# Reshaping a minibinder against a Prevotella RHS repeat protein

The target, from an RHS repeat domain-containing protein of Prevotella: MLETRVTDALGRHAESYTDEKGRNRETVQHASGDNITVKYDYDAVGQVTAVHHPNGKATTYGYDLLGRKLRVNHPDAGEVTCTYDAAGNL

The starting minibinder, 88 residues long: SNRLPTRLDVMLDVLELALPKDPDVADAKVDAVLHAKDGDVSVYDAVLTYFDKDGRKLRTANATIVVEGNVLRVETDEGERLTMTFNN

Predicted starting complex, target first:
């Protein structure tokens, strides 16, 4: 896992950890009290399946075979199911 | 004074996440304005803006969003139709 460190003009910095395929797996922002960490999970084809927020909440995604979201579990909206009727329409 | 996000704001945030995106698209934004309301059905005129990984605007599309209860339906002028059901 590769680390990239970015420092802003005020000397505050964040770290990004990427895997060998260039996918961002983790970001850490250093706050005065606690580190603020966001973690990302991916499926085998590189789609994001989860975003783990600092407060223990997560947004998770399910996908169809075309890579479109079929399900979003969102901290504020709960479970959301998605149905697509593309230009070919059902 | 600041306002808390409305239920519509939350639904549109999820729509931005769920919109189909081709490989060049990294992000989307939904801007909606109430067009009509009839009982429990609200219809919005919307503009969808799509951005690349560097935050550059790639394109826009016009859409109609219909909200009834826990269901949001969107139809774009590009022919995409998406139905979201907010389950609890």
């Amino acid at each position: 896992m590769l680390e990239t460190r970015v420092t802003d003009a005020l000397g505050r910095h964040a770290e990004s950890y990427t895997d060998e395929k260039g996918r961002n797996r983790e970001t850490v922002q250093h706050a005065s009290g606690d580190n603020i960490t966001v973690k990302y999970d991916y499926d085998a084809v590189g789609q994001v399946t989860a975003v783990h927020h600092p407060n223990g909440k997560a947004t998770t995604y399910g996908y169809d075979l075309l890579g479109r979201k079929l399900r979003v579990n969102h901290p504020d909206a709960g479970e959301v199911t998605c149905t697509y009727d593309a230009a070919g329409n059902l | 004074s600041n306002r808390l996000p409305t239920r519509l704001d939350v639904m549109l945030d999820v729509l931005e996440l769920a919109l189909p995106k081709d490989p060049d698209v990294a992000d989307a934004k939904v801007d909606a304005v109430l067009h009509a309301k009839d009982g429990d059905v609200s219809v919005y005129d919307a503009v969808l803006t799509y951005f690349d990984k560097d935050g550059r605007k790639l394109r826009t599309a016009n859409a109609t969003i219909v909200v009834e209860g826990n269901v949001l339906r969107v139809e774009t002028d590009e022919g995409e139709r998406l139905t979201m059901t907010f389950n609890n």

The site lies along the target's C-terminal strands and loops. The binder's fifth strand pairs with the target's Glu79 to Asp85 stretch through backbone hydrogen bonds, while its first helix rests against target residues including Val72, His74 and Val80. All structures and binding effects here are computed, not measured, and may be mistaken.

## Variant 1

The binder carrying Gly79Asp, Arg81Lys and Phe86Tyr is predicted to lose much of its affinity. Binder Arg81 normally forms a salt bridge with target Asp85, and binder Phe86 rests on target Ala77 and Val80. The variant has no reliable docked structure, and the three effects cannot be separated.

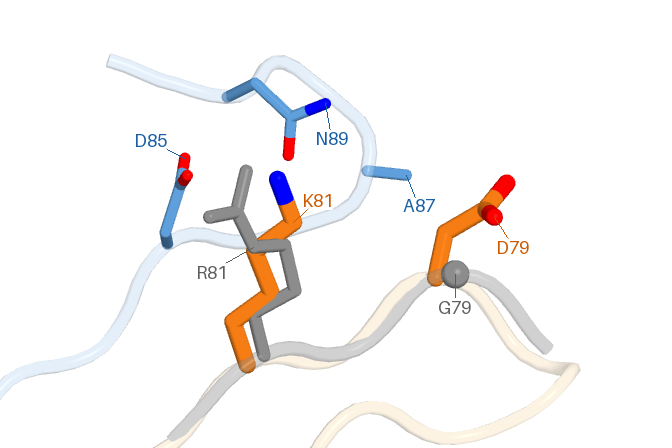
Arg81Lys and Gly79Asp, overlaid on the earlier pose near target Asp85, Ala87 and Asn89, with old side chains gray, new ones orange and target residues blue. The close-ups each come from a single predicted structure, whose polar contacts are dashed; only those that persist from model to model count as bonds in the text.

## Variant 2

With Leu17Arg, Arg81Leu and Phe86Ile, modelled binding is weaker than in the best design so far. Leucine cannot form the salt bridge to target Asp85, and the new helix arginine may repel target Lys69. Without a dependable pose, both explanations remain guesses.

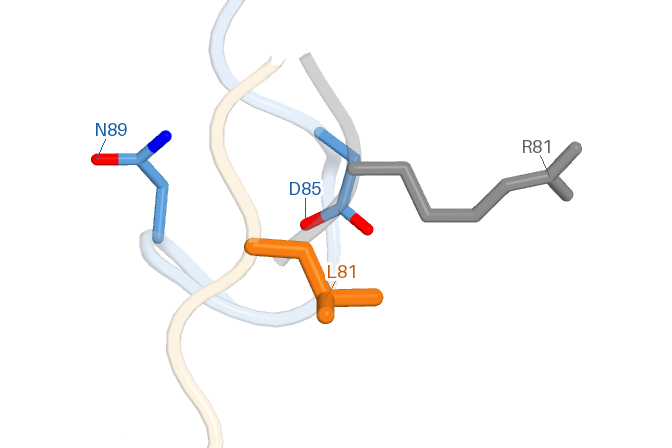
Arg81Leu near target Asp85 and Asn89.

## Variant 3

Thr76Ser is expected to weaken the complex greatly. Binder Thr76, in the fourth strand, has no lasting contact with the target, so contacts do not explain why docking becomes uncertain. Threonine suits β-strands better than serine does, which might matter for the fold.

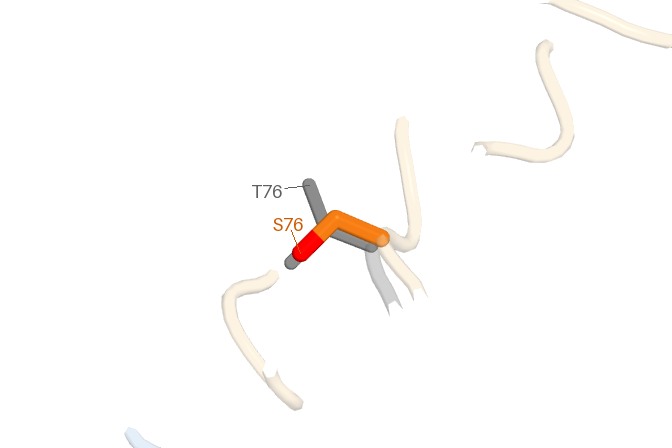
Thr76Ser, with no target residue close enough to draw.

## Variant 4

The Gly79Glu, Leu82Arg and Phe86Met variant loses a great deal of predicted affinity. Binder Leu82 ordinarily lies against target Cys82 and Tyr84, so two hydrophobic contacts in the pairing strand change at once. No clear binding mode emerges.

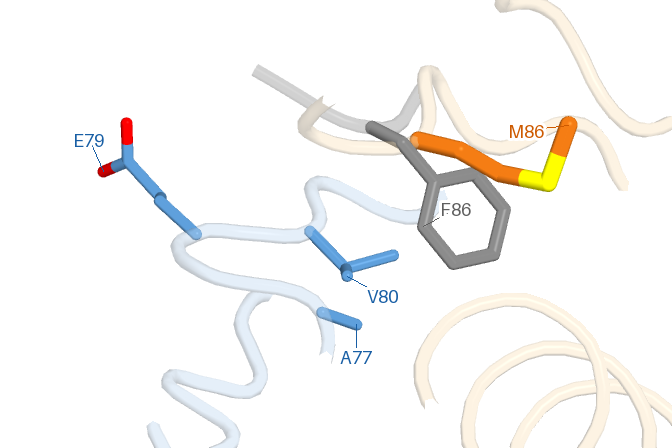
Phe86Met, overlaid on the earlier pose near target Ala77, Glu79 and Val80.

## Variant 5

With Glu80Gly, computed binding is far weaker than in the best design so far. Binder Glu80 makes no persistent target contact, yet the variant cannot be placed reliably. Glycine's flexibility may loosen the fifth strand.

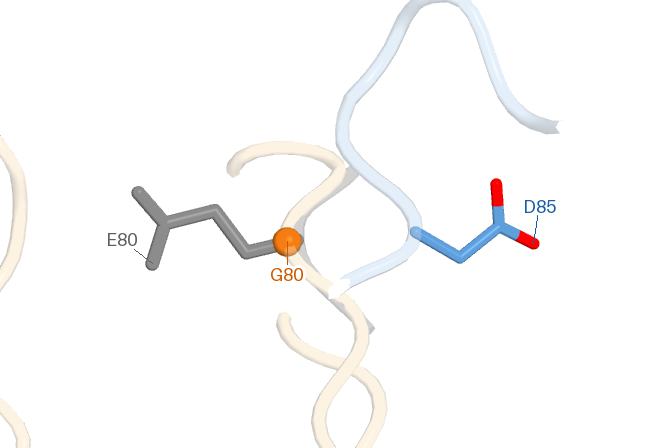
Glu80Gly, overlaid on the earlier pose near target Asp85.

## Variant 6

Ala18Leu is expected to leave the complex about as strong as before. This helix position keeps its backbone hydrogen bond to target Tyr84, and the leucine reaches target Lys69, Val72 and Cys82. Binder Val14 loses its contact with that same Val72, so the gain may be offset. Ala18 stays.

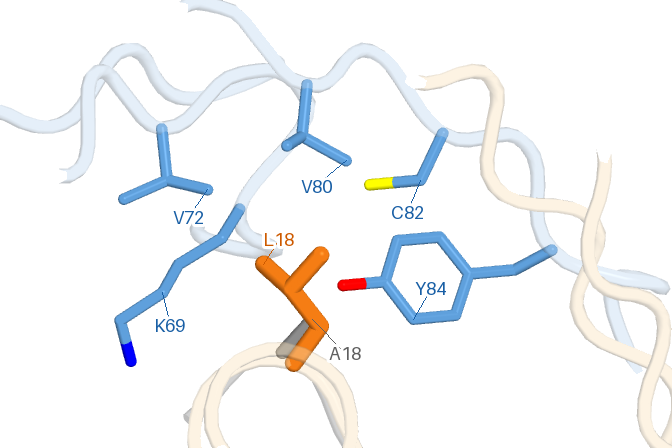
Ala18Leu among target Lys69, Val72, Val80, Cys82 and Tyr84.

## Variant 7

On its own, Phe86Met costs the binder much of its predicted affinity and leaves its placement unresolved. Methionine is hydrophobic but flexible, and probably covers target Ala77 and Val80 less well than a rigid, flat ring.

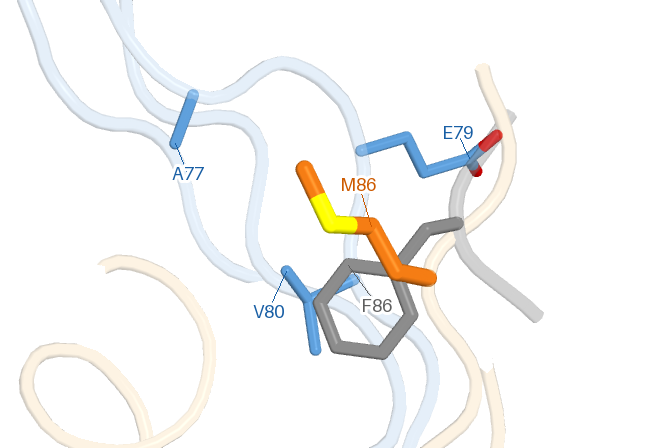
Phe86Met beside target Ala77, Glu79 and Val80.

## Variant 8

With Leu17Thr, Thr76Ser and Glu80Leu, predicted binding is weaker than in the best design so far, and the pose is uncertain. Of the original residues, only Leu17 holds the target steadily, through a backbone hydrogen bond to Lys69. Thr76Ser, unfavorable alone, may contribute.

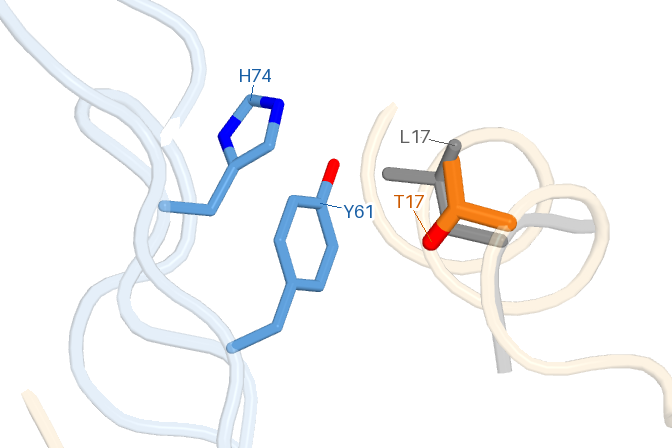
Leu17Thr near target Tyr61 and His74.

## Variant 9

Together, Ala18Lys, Leu82Ile and Thr85Glu are expected to weaken the complex sharply. The new lysine sits near the target's positive Lys69, and glutamate replaces a strand-favoring threonine that pairs with target Thr81. Either could hurt, as could reshaping binder Leu82, but no trustworthy pose settles it.

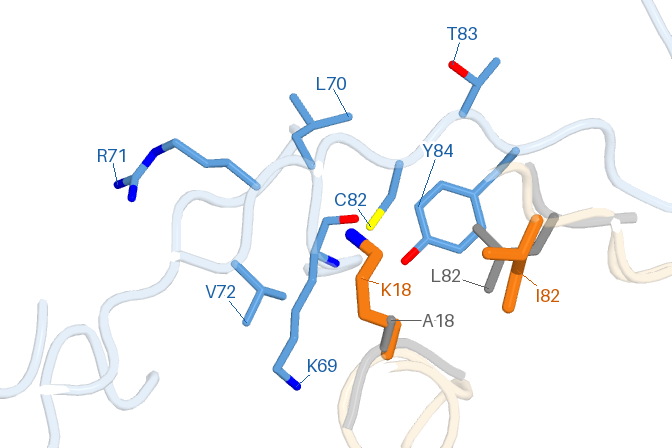
Ala18Lys and Leu82Ile, overlaid on the earlier pose near target Lys69 to Val72 and Cys82 to Tyr84.

## Variant 10

The Glu16Ala, Pro20Ala and Arg81Ser variant is predicted to lose affinity heavily, with no settled docking. Binder Glu16 has no steady contact to give up. The other changes remove a rigid loop proline lying on target Tyr84 and the charge that pairs with target Asp85, though neither is tested separately.

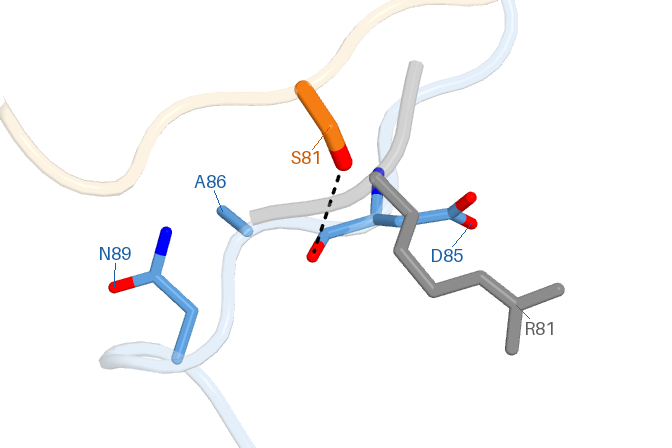
Arg81Ser near target Asp85, Ala86 and Asn89.

## Variant 11

With Leu17Gln, Thr83Ile and Phe86Ala, modelled binding is much weaker than in the best design so far, and no convincing complex forms. Binder Thr83 pairs with target Thr83 through backbone atoms, which isoleucine also has. Losing the ring over target Ala77 and Val80 is a likelier cause.

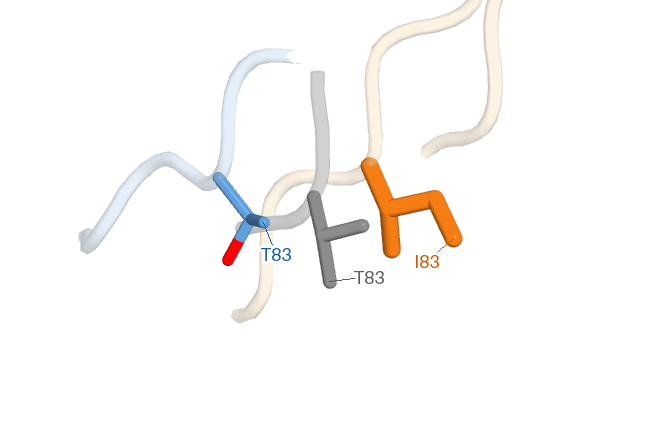
Thr83Ile opposite target Thr83.

## Variant 12

Leu17Phe is expected to weaken the complex. The leucine's hydrogen bond to target Lys69 uses its backbone, so a larger side chain need not help. With the variant's pose in doubt, contacts offer no explanation for the loss.

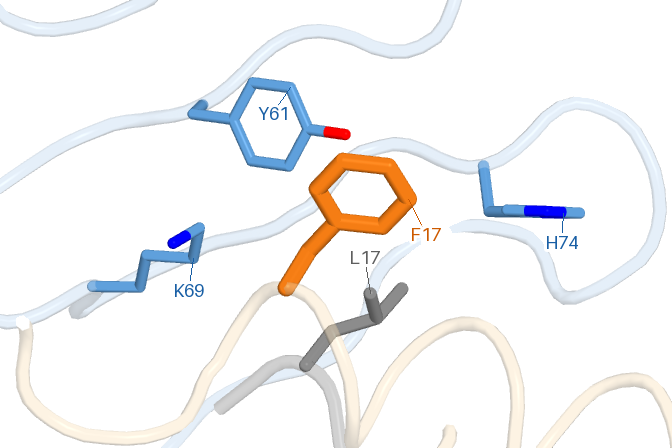
Leu17Phe near target Tyr61, Lys69 and His74.

## Variant 13

The Leu82Arg variant sheds much of its predicted affinity and lacks a well-defined pose. Target Cys82 and Tyr84 offer a largely nonpolar surface, which suits leucine. Burying a charge there is probably costly.

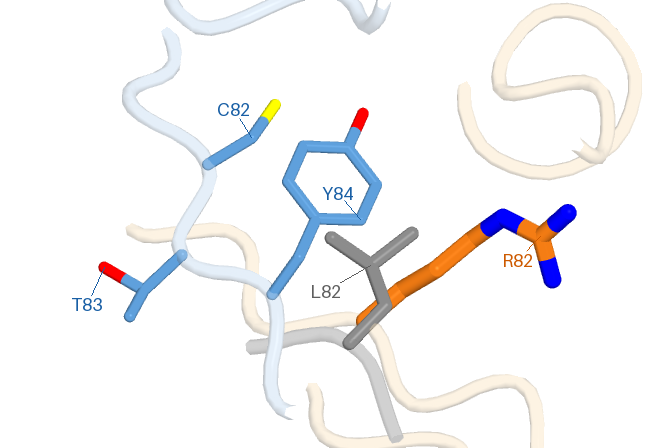
Leu82Arg, overlaid on the earlier pose near target Cys82, Thr83 and Tyr84.

## Variant 14

With Val33Lys, predicted binding is stronger than in the best design so far. Neither residue at this position in the binder's first strand touches the target consistently, so contacts do not account for the gain. The substitution is kept, and subsequent variants carry it.

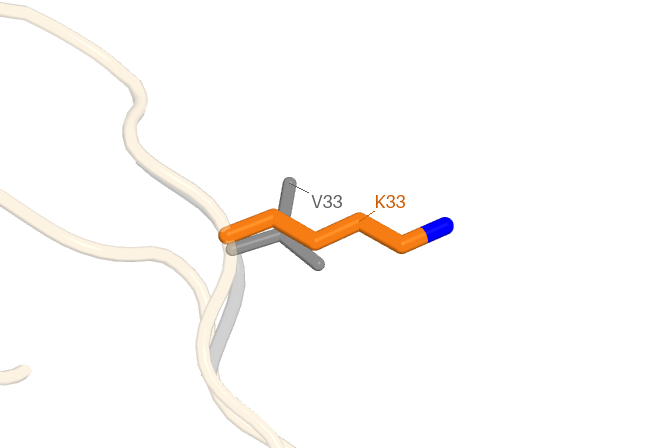
Val33Lys, with no target residue close enough to draw.

## Variant 15

Phe86Tyr is expected to weaken the complex severely, leaving no credible pose. Tyrosine adds only a hydroxyl, but the nonpolar patch at target Ala77 and Val80 may have no room or hydrogen-bond partner for it. Like the methionine result, this suggests a close fit to phenylalanine.

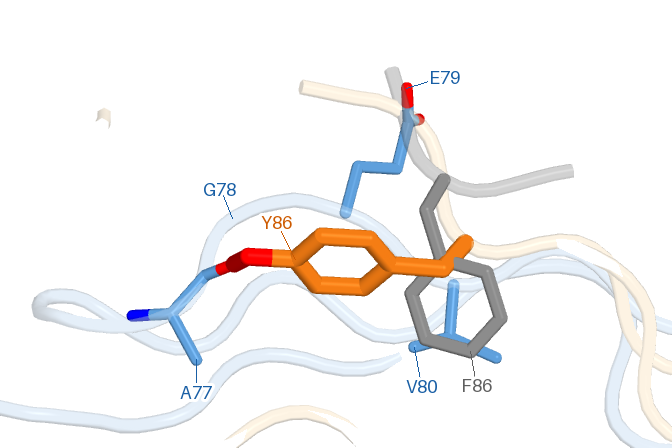
Phe86Tyr beside target Ala77, Gly78, Glu79 and Val80.

## Variant 16

The Leu17Thr variant is predicted to lose a large part of its affinity. Threonine is smaller than leucine and less suited to a helix, which might disturb the binder's backbone hydrogen bond to target Lys69. The docking is too uncertain to tell.

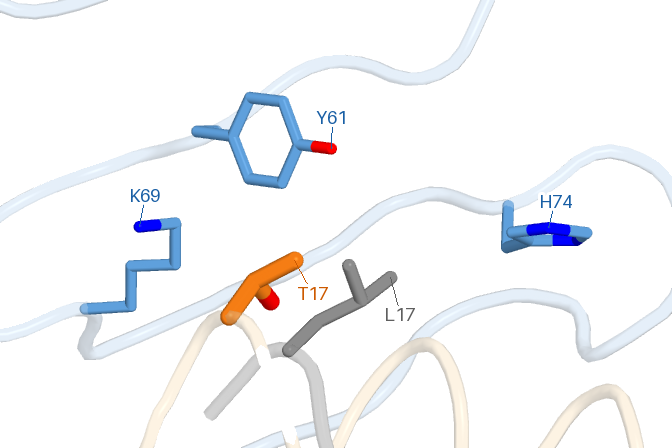
Leu17Thr near target Tyr61, Lys69 and His74.

## Variant 17

With Glu80Gly, now alongside Lys33, computed binding is again far weaker than in the best design so far. The glutamate only grazes target Asp85, so lost contacts hardly explain the failure to dock consistently. Added flexibility with nothing to compensate remains a possibility.

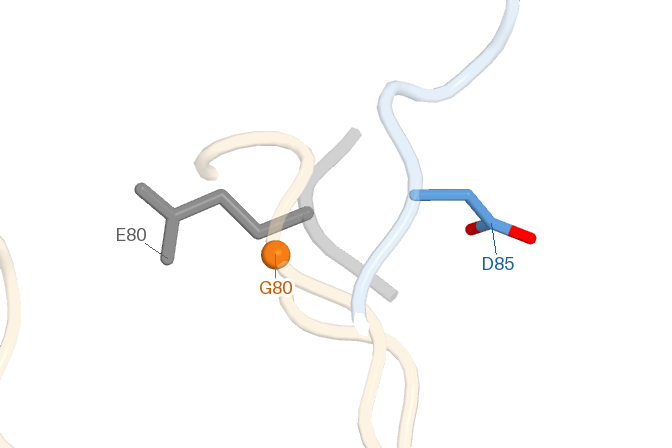
Glu80Gly, overlaid on the earlier pose near target Asp85.

## Variant 18

Combining Thr6Ile, Leu17Thr and Thr76Ser is expected to weaken the complex. Binder Ile6 gains a hydrophobic contact with target Ala77, and binder Thr17 keeps the backbone hydrogen bond to target Lys69 while also leaning against it. Binder Ser76 stays clear of the target. These added contacts do not explain the decline.

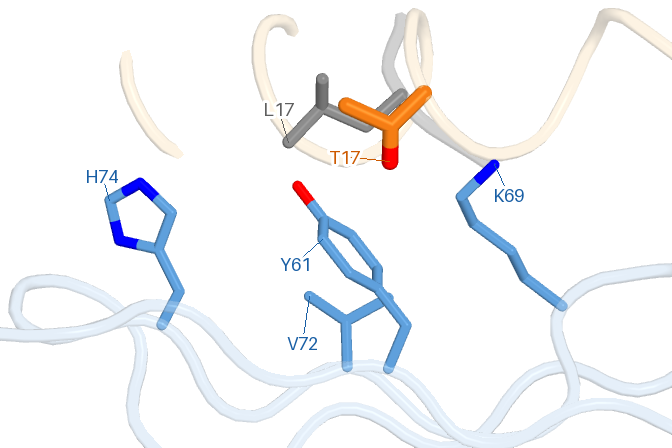
Leu17Thr near target Tyr61, Lys69, Val72 and His74.

## Variant 19

The Leu17Thr, Leu19Asn and Glu80Gly variant gains a great deal of predicted affinity and becomes the best design so far. The binder shifts on the target. Where its loop residue Leu19 had no steady contact, Asn19 rests against target Leu90 and hydrogen-bonds to that residue's backbone. Binder Gly80 forms a backbone hydrogen bond with target Asn89, while binder Thr17 only brushes target Gly67, Arg68 and Lys69.

Along the helix, binder Thr6 now meets target Ala77. Binder Val10 trades target Asp76 and Ala77 for Val72 and His74, and binder Val14 leaves target Val72.

Leu17Thr and Glu80Gly are each strongly unfavorable alone. Their effects probably depend on the pose, with glycine's flexibility perhaps useful once it has a partner. Leu19Asn is never tested alone, so the credit belongs to the combination.

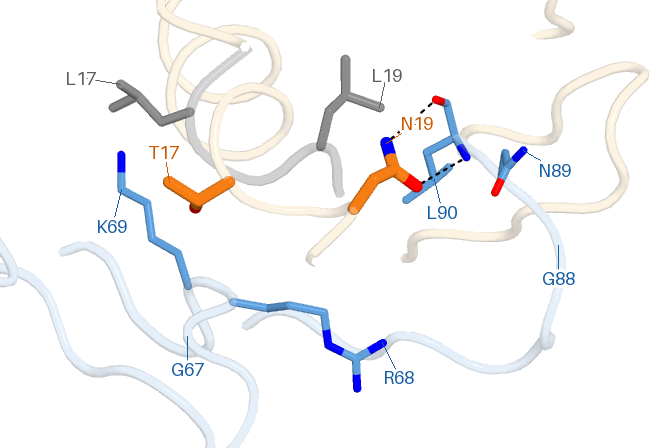
Leu17Thr and Leu19Asn, with the old binder overlaid on the new pose, near target Gly67 to Lys69 and Gly88 to Leu90.

## What this target wants from a binder

The best design overall carries Leu17Thr, Leu19Asn, Val33Lys and Glu80Gly: SNRLPTRLDVMLDVLETANPKDPDVADAKVDAKLHAKDGDVSVYDAVLTYFDKDGRKLRTANATIVVEGNVLRVETDEGGRLTMTFNN

Its interface is confidently modelled, and it is predicted to bind far better than the start.

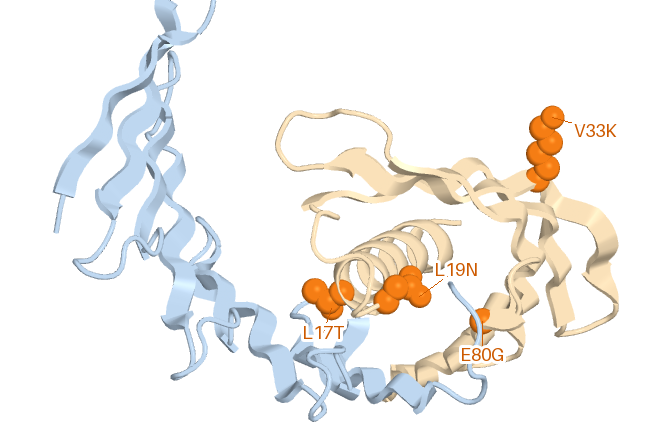
The final complex, with the target pale blue, the binder pale orange and substituted side chains as orange spheres.

The predictions favor a binder strand that pairs, through positions 81, 83, 85 and 87, with target Asp85, Thr83, Thr81 and Glu79. Its hydrophobic side chains cover the adjoining surface: Leu82 on target Tyr84 and Leu90, Met84 on target Val80, and Phe86 on target Ala77 and Val80.

On the helix, the favored design uses compact nonpolar residues, with Val10 against target Val72, His74 and Val80, and Val14 against target Lys69 and Cys82. Binder Asp13 supplies an acidic partner for target Lys69 and a hydrogen bond to target Tyr61.

The favored pose also grips the end of the target chain. Binder Asn19, Tyr50 and Arg59 hydrogen-bond to the backbone of target Leu90, while binder Lys21, Thr76, Glu78 and Gly80 do so with target Asn89. Binder Lys33 helps for reasons the contacts leave open.

In the earlier pose, the predictions argue against arginine at binder position 82, methionine or tyrosine at 86, serine at 76 and phenylalanine at 17, while extra bulk at 18 brings no benefit. They favor Thr17 and Gly80 only when the two come together with Asn19.